The target is a RapZ C-terminal domain-containing protein from a Saprospiraceae bacterium. Its site centers on the last turns of a helix, the loop that follows, and the nearby N-terminus.

Target sequence: MSDTGLKILVRSFSYKKRTLIDDTGHGIGFVFDMRAVDNPGRIEHMKVLSGQTAEVKTYLEDKTKMPSFLEHVKGLIDITVTNFLERGFSNLTINFGCTGGQHRSVYAAEWMNGYLVATYGVEVELVHLEKETWVRE

The starting design is a helical minibinder of 72 residues: NKLSQAELNALYLRLFDQFIAAIKAEDGKRTTDLFKAIQATLKEMGGKRGENRAKAVLQYFEDFMAYLKANQ

The two are predicted to dock like this:
Amino acid sequence: MSDTGLKILVRSFSYKKRTLIDDTGHGIGFVFDMRAVDNPGRIEHMKVLSGQTAEVKTYLEDKTKMPSFLEHVKGLIDITVTNFLERGFSNLTINFGCTGGQHRSVYAAEWMNGYLVATYGVEVELVHLEKETWVRE
Amino acid sequence: NKLSQAELNALYLRLFDQFIAAIKAEDGKRTTDLFKAIQATLKEMGGKRGENRAKAVLQYFEDFMAYLKANQ
């Protein structure tokens, strides 16, 4: 159990494959559209990889606007999380979407999970909503 | 002498910012030194939040070490 009482749900999803559902009863939360970041899935050998893999992470970090985008996301999230911790709120949901739900949204969700736990020590649940339908071959 | 919980938290956050910057700079020695300092700070801080943070920082460090190994 977290010392803070705040539990954060971080999800990745596909705009093509689904409409988000409010799983906590506290609202859908933030929805960040990652389609503005260059798509690794255009690169043939990366199509079967996910945003969890080192090669996709390196591409997104070195060759795209992902770091710049996430720096701005971090700024907004810091305001909200700091406020919720002070007020004793119990839930926050943060969603990252892209077309396929496999590369950009997955990377961003993984990044946010690590950032939130490292910075605030809060409980985070990380869900990759499209994982069962990721392209693998 | 002994740091308060608030002082430990502030120290940790400064070290964590430096640790992330060292990773971005691909500075293996500095990253390793900062990792050790962070783990010591979090051990002194303790608690569930300290445990959660320690696990997260360990993951950052392991990912970085794997990156360096793959790119040698």

All structures here, and all effects on binding, are computed predictions rather than measurements.

The binder's first and third helices face target residues Gly114 to Gly121. Each round edits the baseline, the best design so far, and is compared with it.

What does Leu13Tyr do in the binder's first helix? It is predicted to be damaging. Leucine only grazes target Thr119, whereas tyrosine rests against it and hydrogen-bonds to its backbone, and binder Lys48 gains contact with target Ser2 and Asp3. These added contacts don't explain the setback, and Leu13 stays.

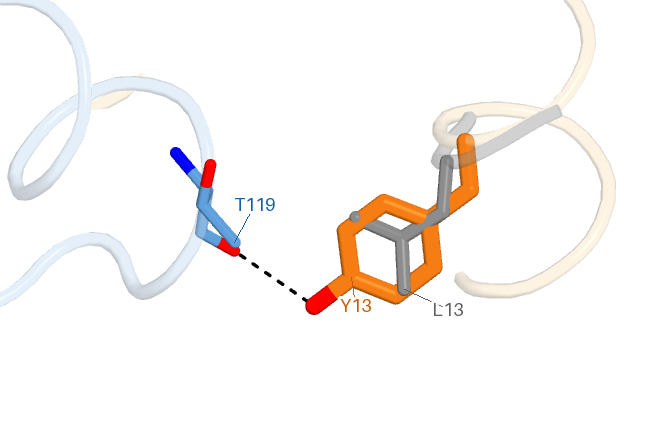
Leu13Tyr beside target Thr119, with the old side chain gray, the new one orange and the target blue. Throughout, dashed lines are the polar contacts of just the one model drawn; only those that persist from model to model count as bonds in the text.

How about Tyr12His, next door? This variant is expected to be a stronger binder and becomes the baseline. Histidine keeps tyrosine's hydrogen bond to the backbone of target Ala118 but gives up the packing there. Meanwhile, binder Phe16, Arg53 and Val57 gain contacts with target Tyr115, Tyr120 and Ala118, respectively. The smaller ring may let both helices settle more closely.

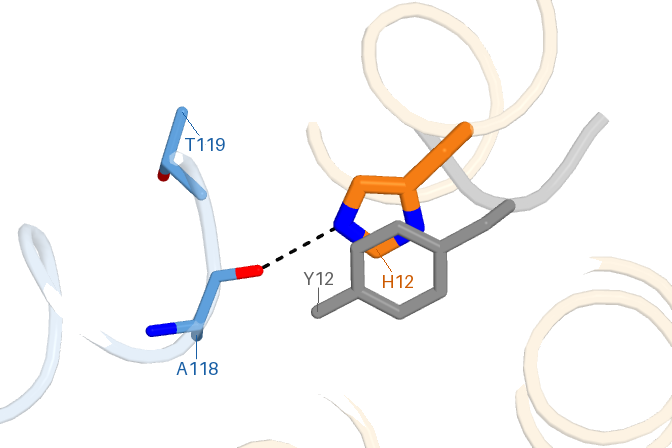
Tyr12His with target Ala118 and Thr119.

What follows from Arg53Gln, in the third helix? The edit is predicted to be severely damaging. Arginine hydrogen-bonds to the backbone of target Thr119 and lies against Thr119, Tyr120 and Gly121. With the shorter, neutral glutamine, the binder cannot be placed reliably. Helix ends expose carbonyl oxygens, which plausibly suit a long, positive donor.

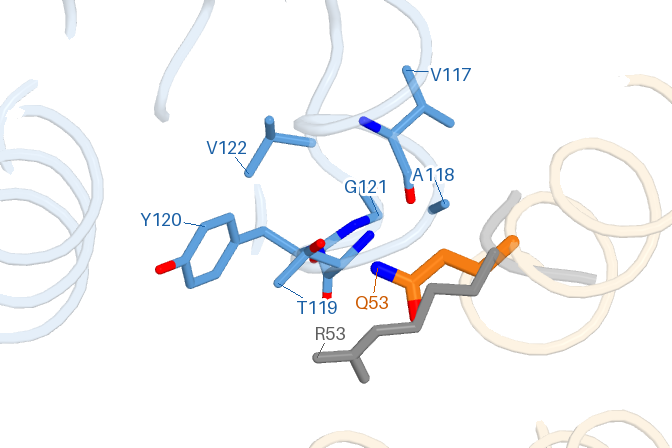
Arg53Gln laid onto the baseline's pose, near target Val117 to Val122.

And Arg53Phe? A far weaker binder is expected. Phenylalanine offers bulk for packing, but its ring cannot donate arginine's hydrogen bond to target Thr119, and no dependable complex emerges.

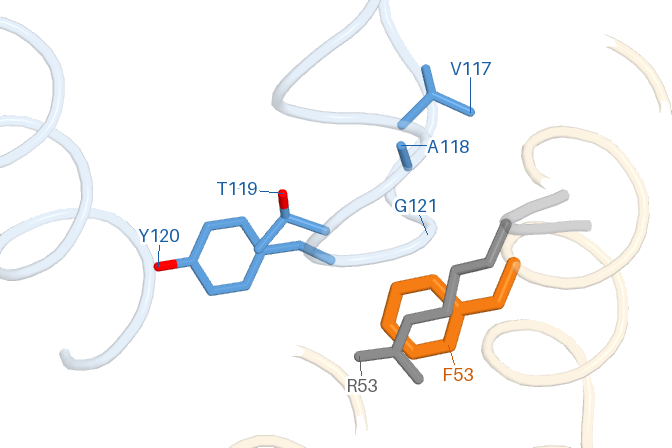
Arg53Phe with target Val117 to Gly121.

Where does Arg53Asn lead? It too is predicted to be severely damaging, leaving the binding geometry uncertain. Asparagine can donate hydrogen bonds, but lacks arginine's reach and charge, so polarity alone seems insufficient. The baseline keeps Arg53.

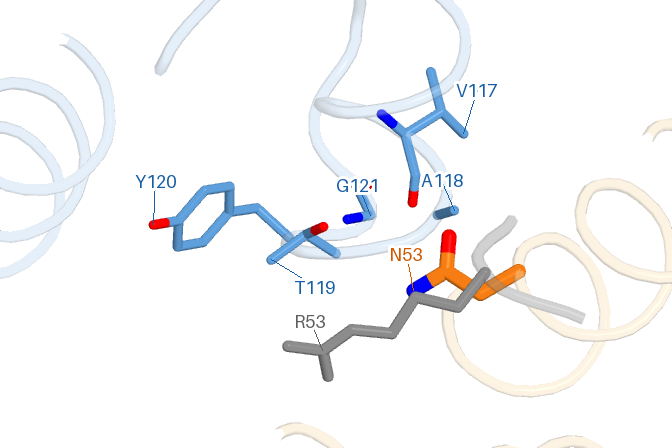
Arg53Asn overlaid on the baseline's pose, beside target Val117 to Gly121.

What happens with Tyr60Asn, farther along the third helix? The result is expected to be a much weaker binder and is dropped. Tyrosine covers target Gly114 and Ala118 and hydrogen-bonds to the backbone of Tyr115; the variant has no trustworthy placement. Such small target residues probably leave a shallow patch that a ring fills better than a short amide.

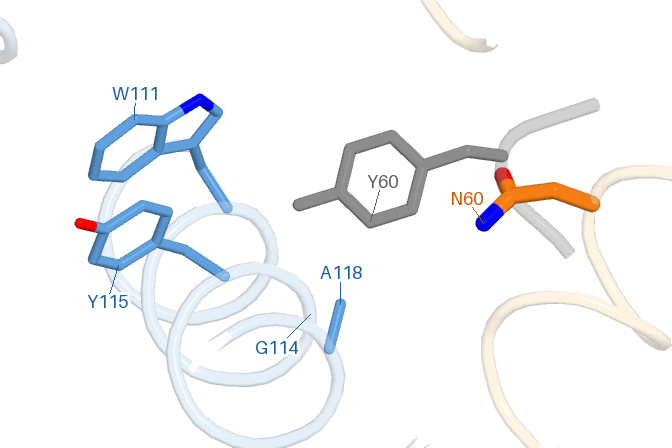
Tyr60Asn with target Trp111, Gly114, Tyr115 and Ala118.

How does His12Lys fare? It is predicted to be highly damaging, so His12 remains. Histidine hydrogen-bonds to the backbone of target Ala118, as tyrosine does, while lysine leaves the complex ill defined. A rigid ring may position the donor better than a flexible, charged chain.

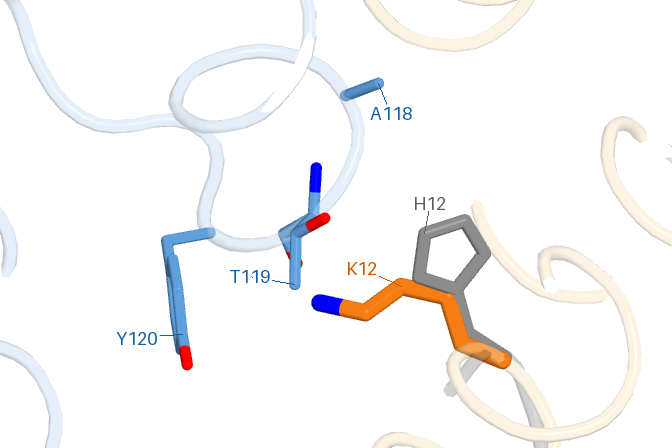
His12Lys laid onto the baseline's pose, near target Ala118, Thr119 and Tyr120.

What about Phe16Lys, one turn along? Expect a far weaker binder, and no change of baseline. Phenylalanine sits against target Tyr115 and Ala118, whereas lysine yields no reliable arrangement. Burying a charge on this largely nonpolar patch is probably costly.

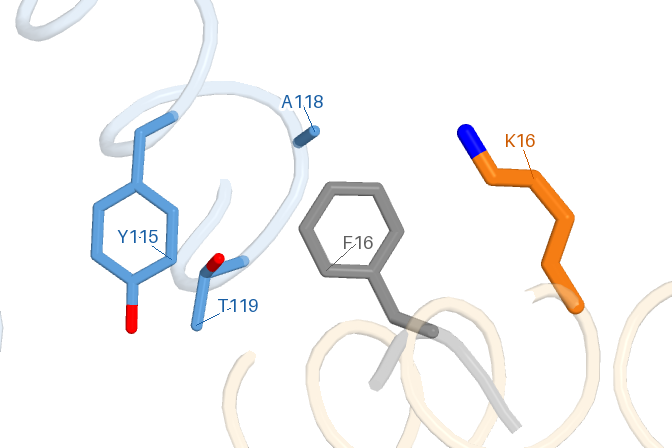
Phe16Lys overlaid on the baseline's pose, beside target Tyr115, Ala118 and Thr119.

What comes of Ser4Thr + Gly50Ala? The pair is predicted to be advantageous, and both edits join the baseline. Neither binder position touches the target steadily, before or after, so contacts offer no explanation. Alanine might stabilize the third helix relative to glycine, but its effect cannot be separated from that of the loop edit at position 4.

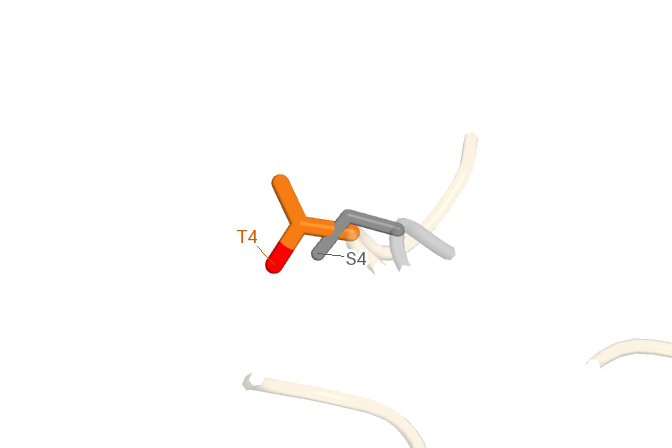
The binder's Ser4Thr edit, with no target residue close enough to draw.

How does the design respond to Tyr60Lys? The edit is predicted to be severely damaging, and Tyr60 stays. Lysine only brushes target Gly114 and Ala118, losing tyrosine's packing there and its hydrogen bonds to the Gly114 and Tyr115 backbone. Length is apparently no substitute for a broad ring.

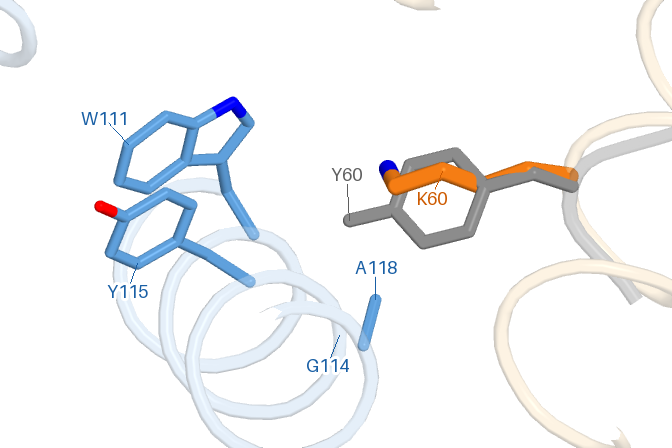
Tyr60Lys with target Trp111, Gly114, Tyr115 and Ala118.

What is the effect of Arg49Lys, early in the third helix? A much weaker binder is expected, so arginine stays. It hydrogen-bonds to the backbone of target Ser2 and Tyr120 and leans on target Asp3 and Gly121. Lysine retains only the Gly121 contact, suggesting that positive charge alone is not enough here.

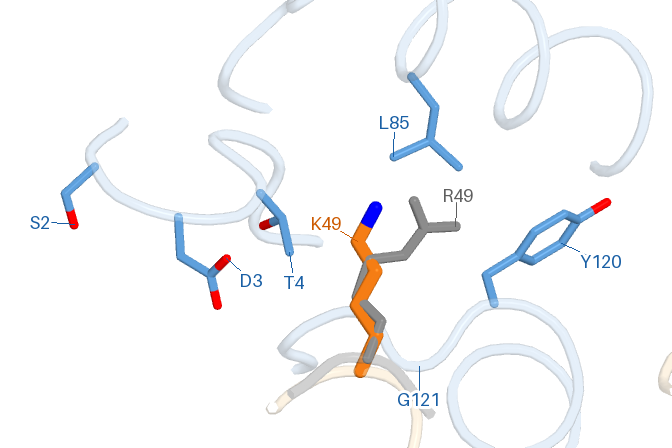
Arg49Lys with target Ser2, Asp3, Thr4, Tyr120 and Gly121.

And Asn52Arg, a turn away? This edit is predicted to be advantageous and is carried forward. Asparagine touches target Gly121 and hydrogen-bonds to its backbone. Arginine keeps that bond and adds salt bridges to target Asp3 and Glu123, while binder Arg49 gains contact with target Thr4. Reaching both acidic side chains is the likely benefit.

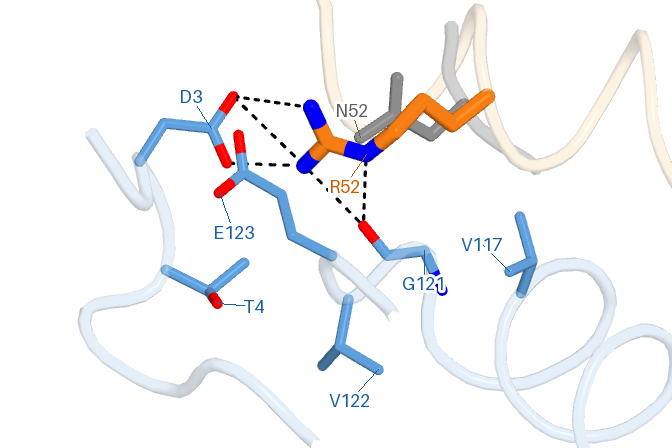
Asn52Arg with target Asp3, Thr4, Gly121 and Glu123.

What do Phe16Leu + Tyr60Phe do together? They are expected to make a weaker binder, and neither is kept. Leu16 still meets target Ala118 but trades Tyr115 for Thr119. Phe60 lies against target Gly114, Tyr115 and Ala118, without tyrosine's backbone hydrogen bond. Binder Ile20 gains contact with target Tyr115, and binder Asp63 a salt bridge to target Lys57. The lost ring, the lost hydroxyl or both could outweigh those gains.

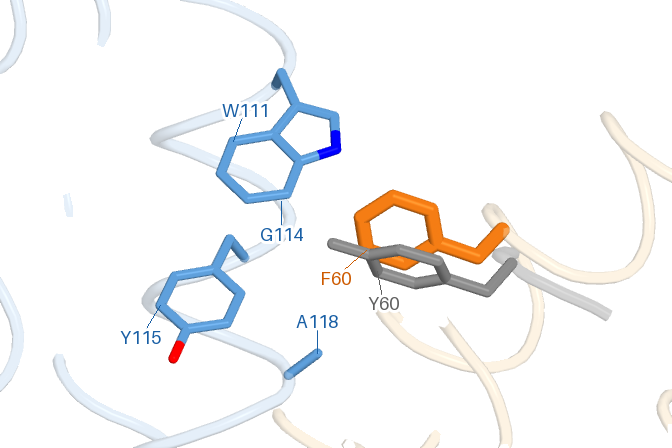
Tyr60Phe with target Trp111, Gly114, Tyr115 and Ala118.

How does Phe16Asn turn out? It is predicted to be damaging, and Phe16 remains. Packing against target Tyr115 and Ala118 gives way to a hydrogen bond with Thr119. Binder Asp17 also pairs with target Lys74, and binder Ile20 meets target Tyr115, but these additions seem not to replace the aromatic contact.

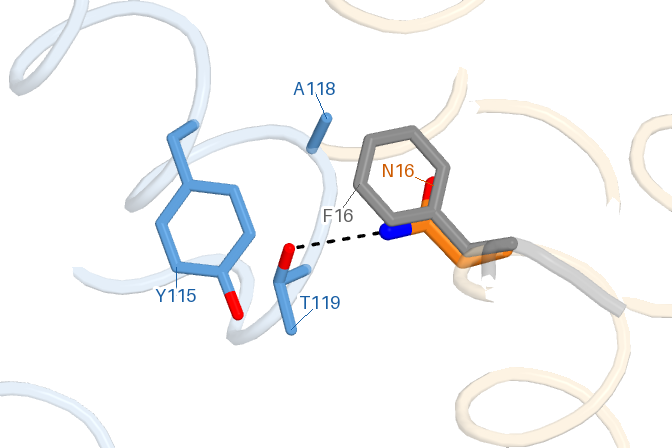
Phe16Asn with target Tyr115, Ala118 and Thr119.

What does Arg49Tyr bring? It is expected to give a far weaker binder and is set aside. Arginine now rests on target Thr4 and Gly121 and hydrogen-bonds to the backbone of Tyr120. With tyrosine, the binder's position is unresolved; perhaps a rigid ring fits poorly beside the target's N-terminus.

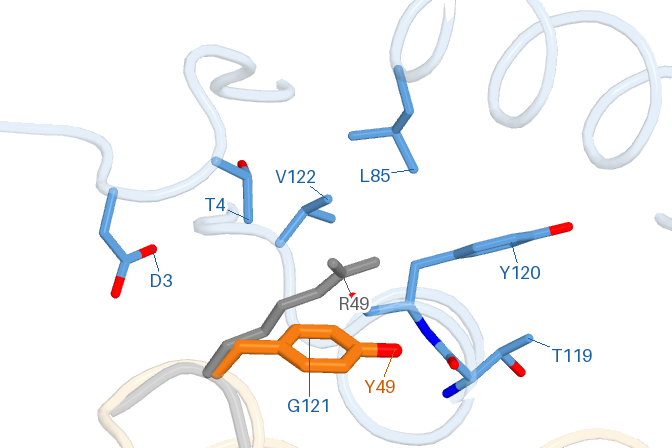
Arg49Tyr laid onto the baseline's pose, near target Asp3, Thr4, Tyr120 and Gly121.

What about Arg52Lys + Arg53Val? The combination is predicted to be severely damaging, so both arginines stay. Lys52 touches target Gly121 but loses the salt bridges and backbone bond. Val53 meets target Met1, Ala118 and Tyr120 without bonding to Thr119, and binder Arg49 loses target Thr4. New contacts from binder His12 and Asp17 apparently fail to compensate. Either edit, or both, could be responsible.

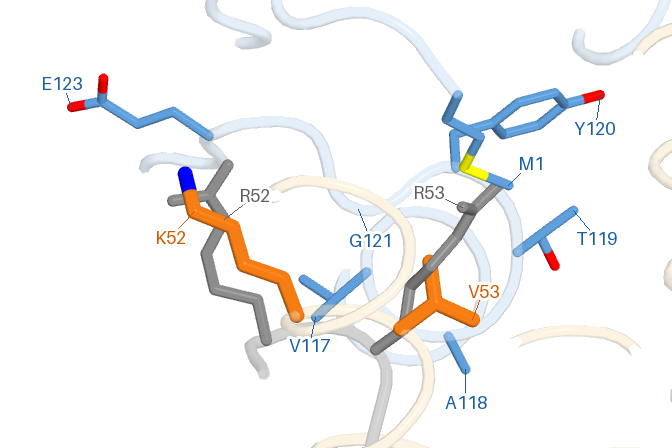
Arg52Lys + Arg53Val with target Met1, Val117 to Gly121, and Glu123.

Where does Ala56Gly leave the design? It is predicted to be tolerated, with little change, and the baseline keeps alanine. Its methyl group nestles against target Val117 and Ala118, which glycine hardly reaches, so that contact appears dispensable.

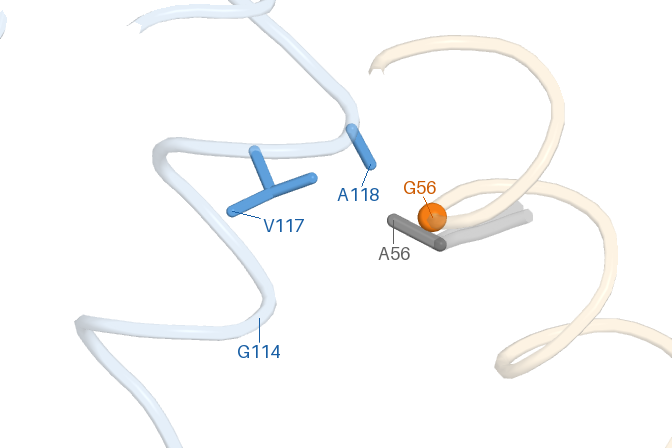
Ala56Gly with target Gly114, Val117 and Ala118.

How does Arg49Ile compare? It is expected to bind about as well as the baseline, which stays unchanged. Isoleucine loses the hydrogen bond to the backbone of target Tyr120, but keeps contact with target Thr4 and Gly121 and adds Asp3. Given the lysine and tyrosine results, a snug fit against the target's N-terminus may matter more than charge.

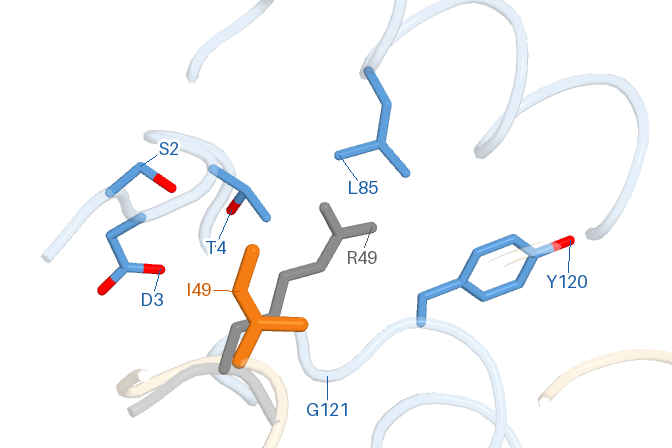
Arg49Ile with target Asp3, Thr4, Tyr120 and Gly121.

What happens with Arg53Trp? The edit is predicted to be severely damaging and is not kept. Tryptophan preserves arginine's bond to the backbone of target Thr119, adds one to Ala118, and lies along Ala118 to Gly121. The contacts don't account for the outcome, though every replacement tried here removes the positive charge, which may be what this helix end favors.

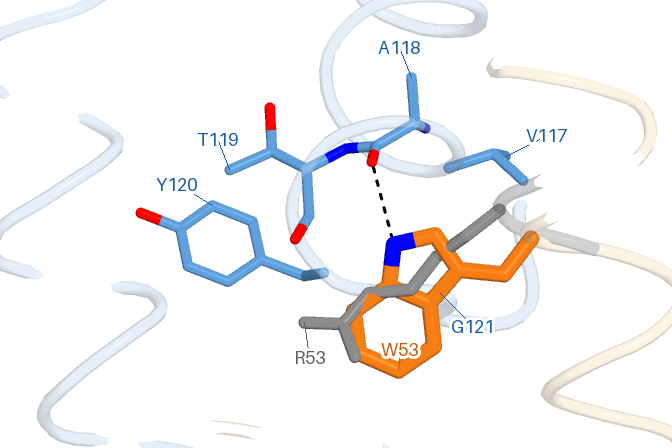
Arg53Trp with target Val117 to Gly121.

The best design carries Ser4Thr + Tyr12His + Gly50Ala + Asn52Arg. Its interface is modelled with confidence, and it is expected to be a far stronger binder than the starting design.

Final sequence: NKLTQAELNALHLRLFDQFIAAIKAEDGKRTTDLFKAIQATLKEMGGKRAERRAKAVLQYFEDFMAYLKANQ

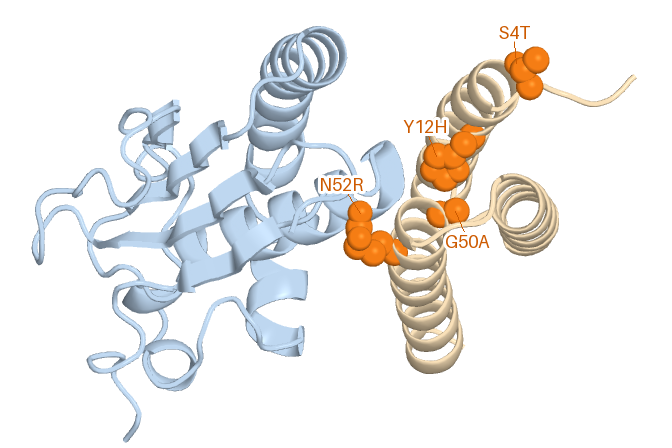
The final complex, with the target pale blue, the binder pale orange and side chains that differ from the start as orange spheres.

The predictions favor a binder that offers hydrogen bonds to the backbone at the target's helix end and covers the adjoining surface with rings. In the binder's third helix, that means arginine at 53 for target Thr119, arginine at 52 for target Asp3 and Glu123, and tyrosine at 60 over target Gly114 and Ala118. In its first helix, they favor histidine at 12, bonded to target Ala118, and phenylalanine at 16 against target Tyr115. Binder position 49 accepts arginine or isoleucine, and 56 alanine or glycine, while the binder's Thr4 and Ala50 are supported only as a pair.

The same predictions argue against replacing binder Arg53, against lysine at 12, 16, 49 or 60, against asparagine at 16 or 60, and against tyrosine at 49. Extra contacts alone are a poor guide: tyrosine at 13 and tryptophan at 53 both touch more of the target, yet both are expected to weaken binding.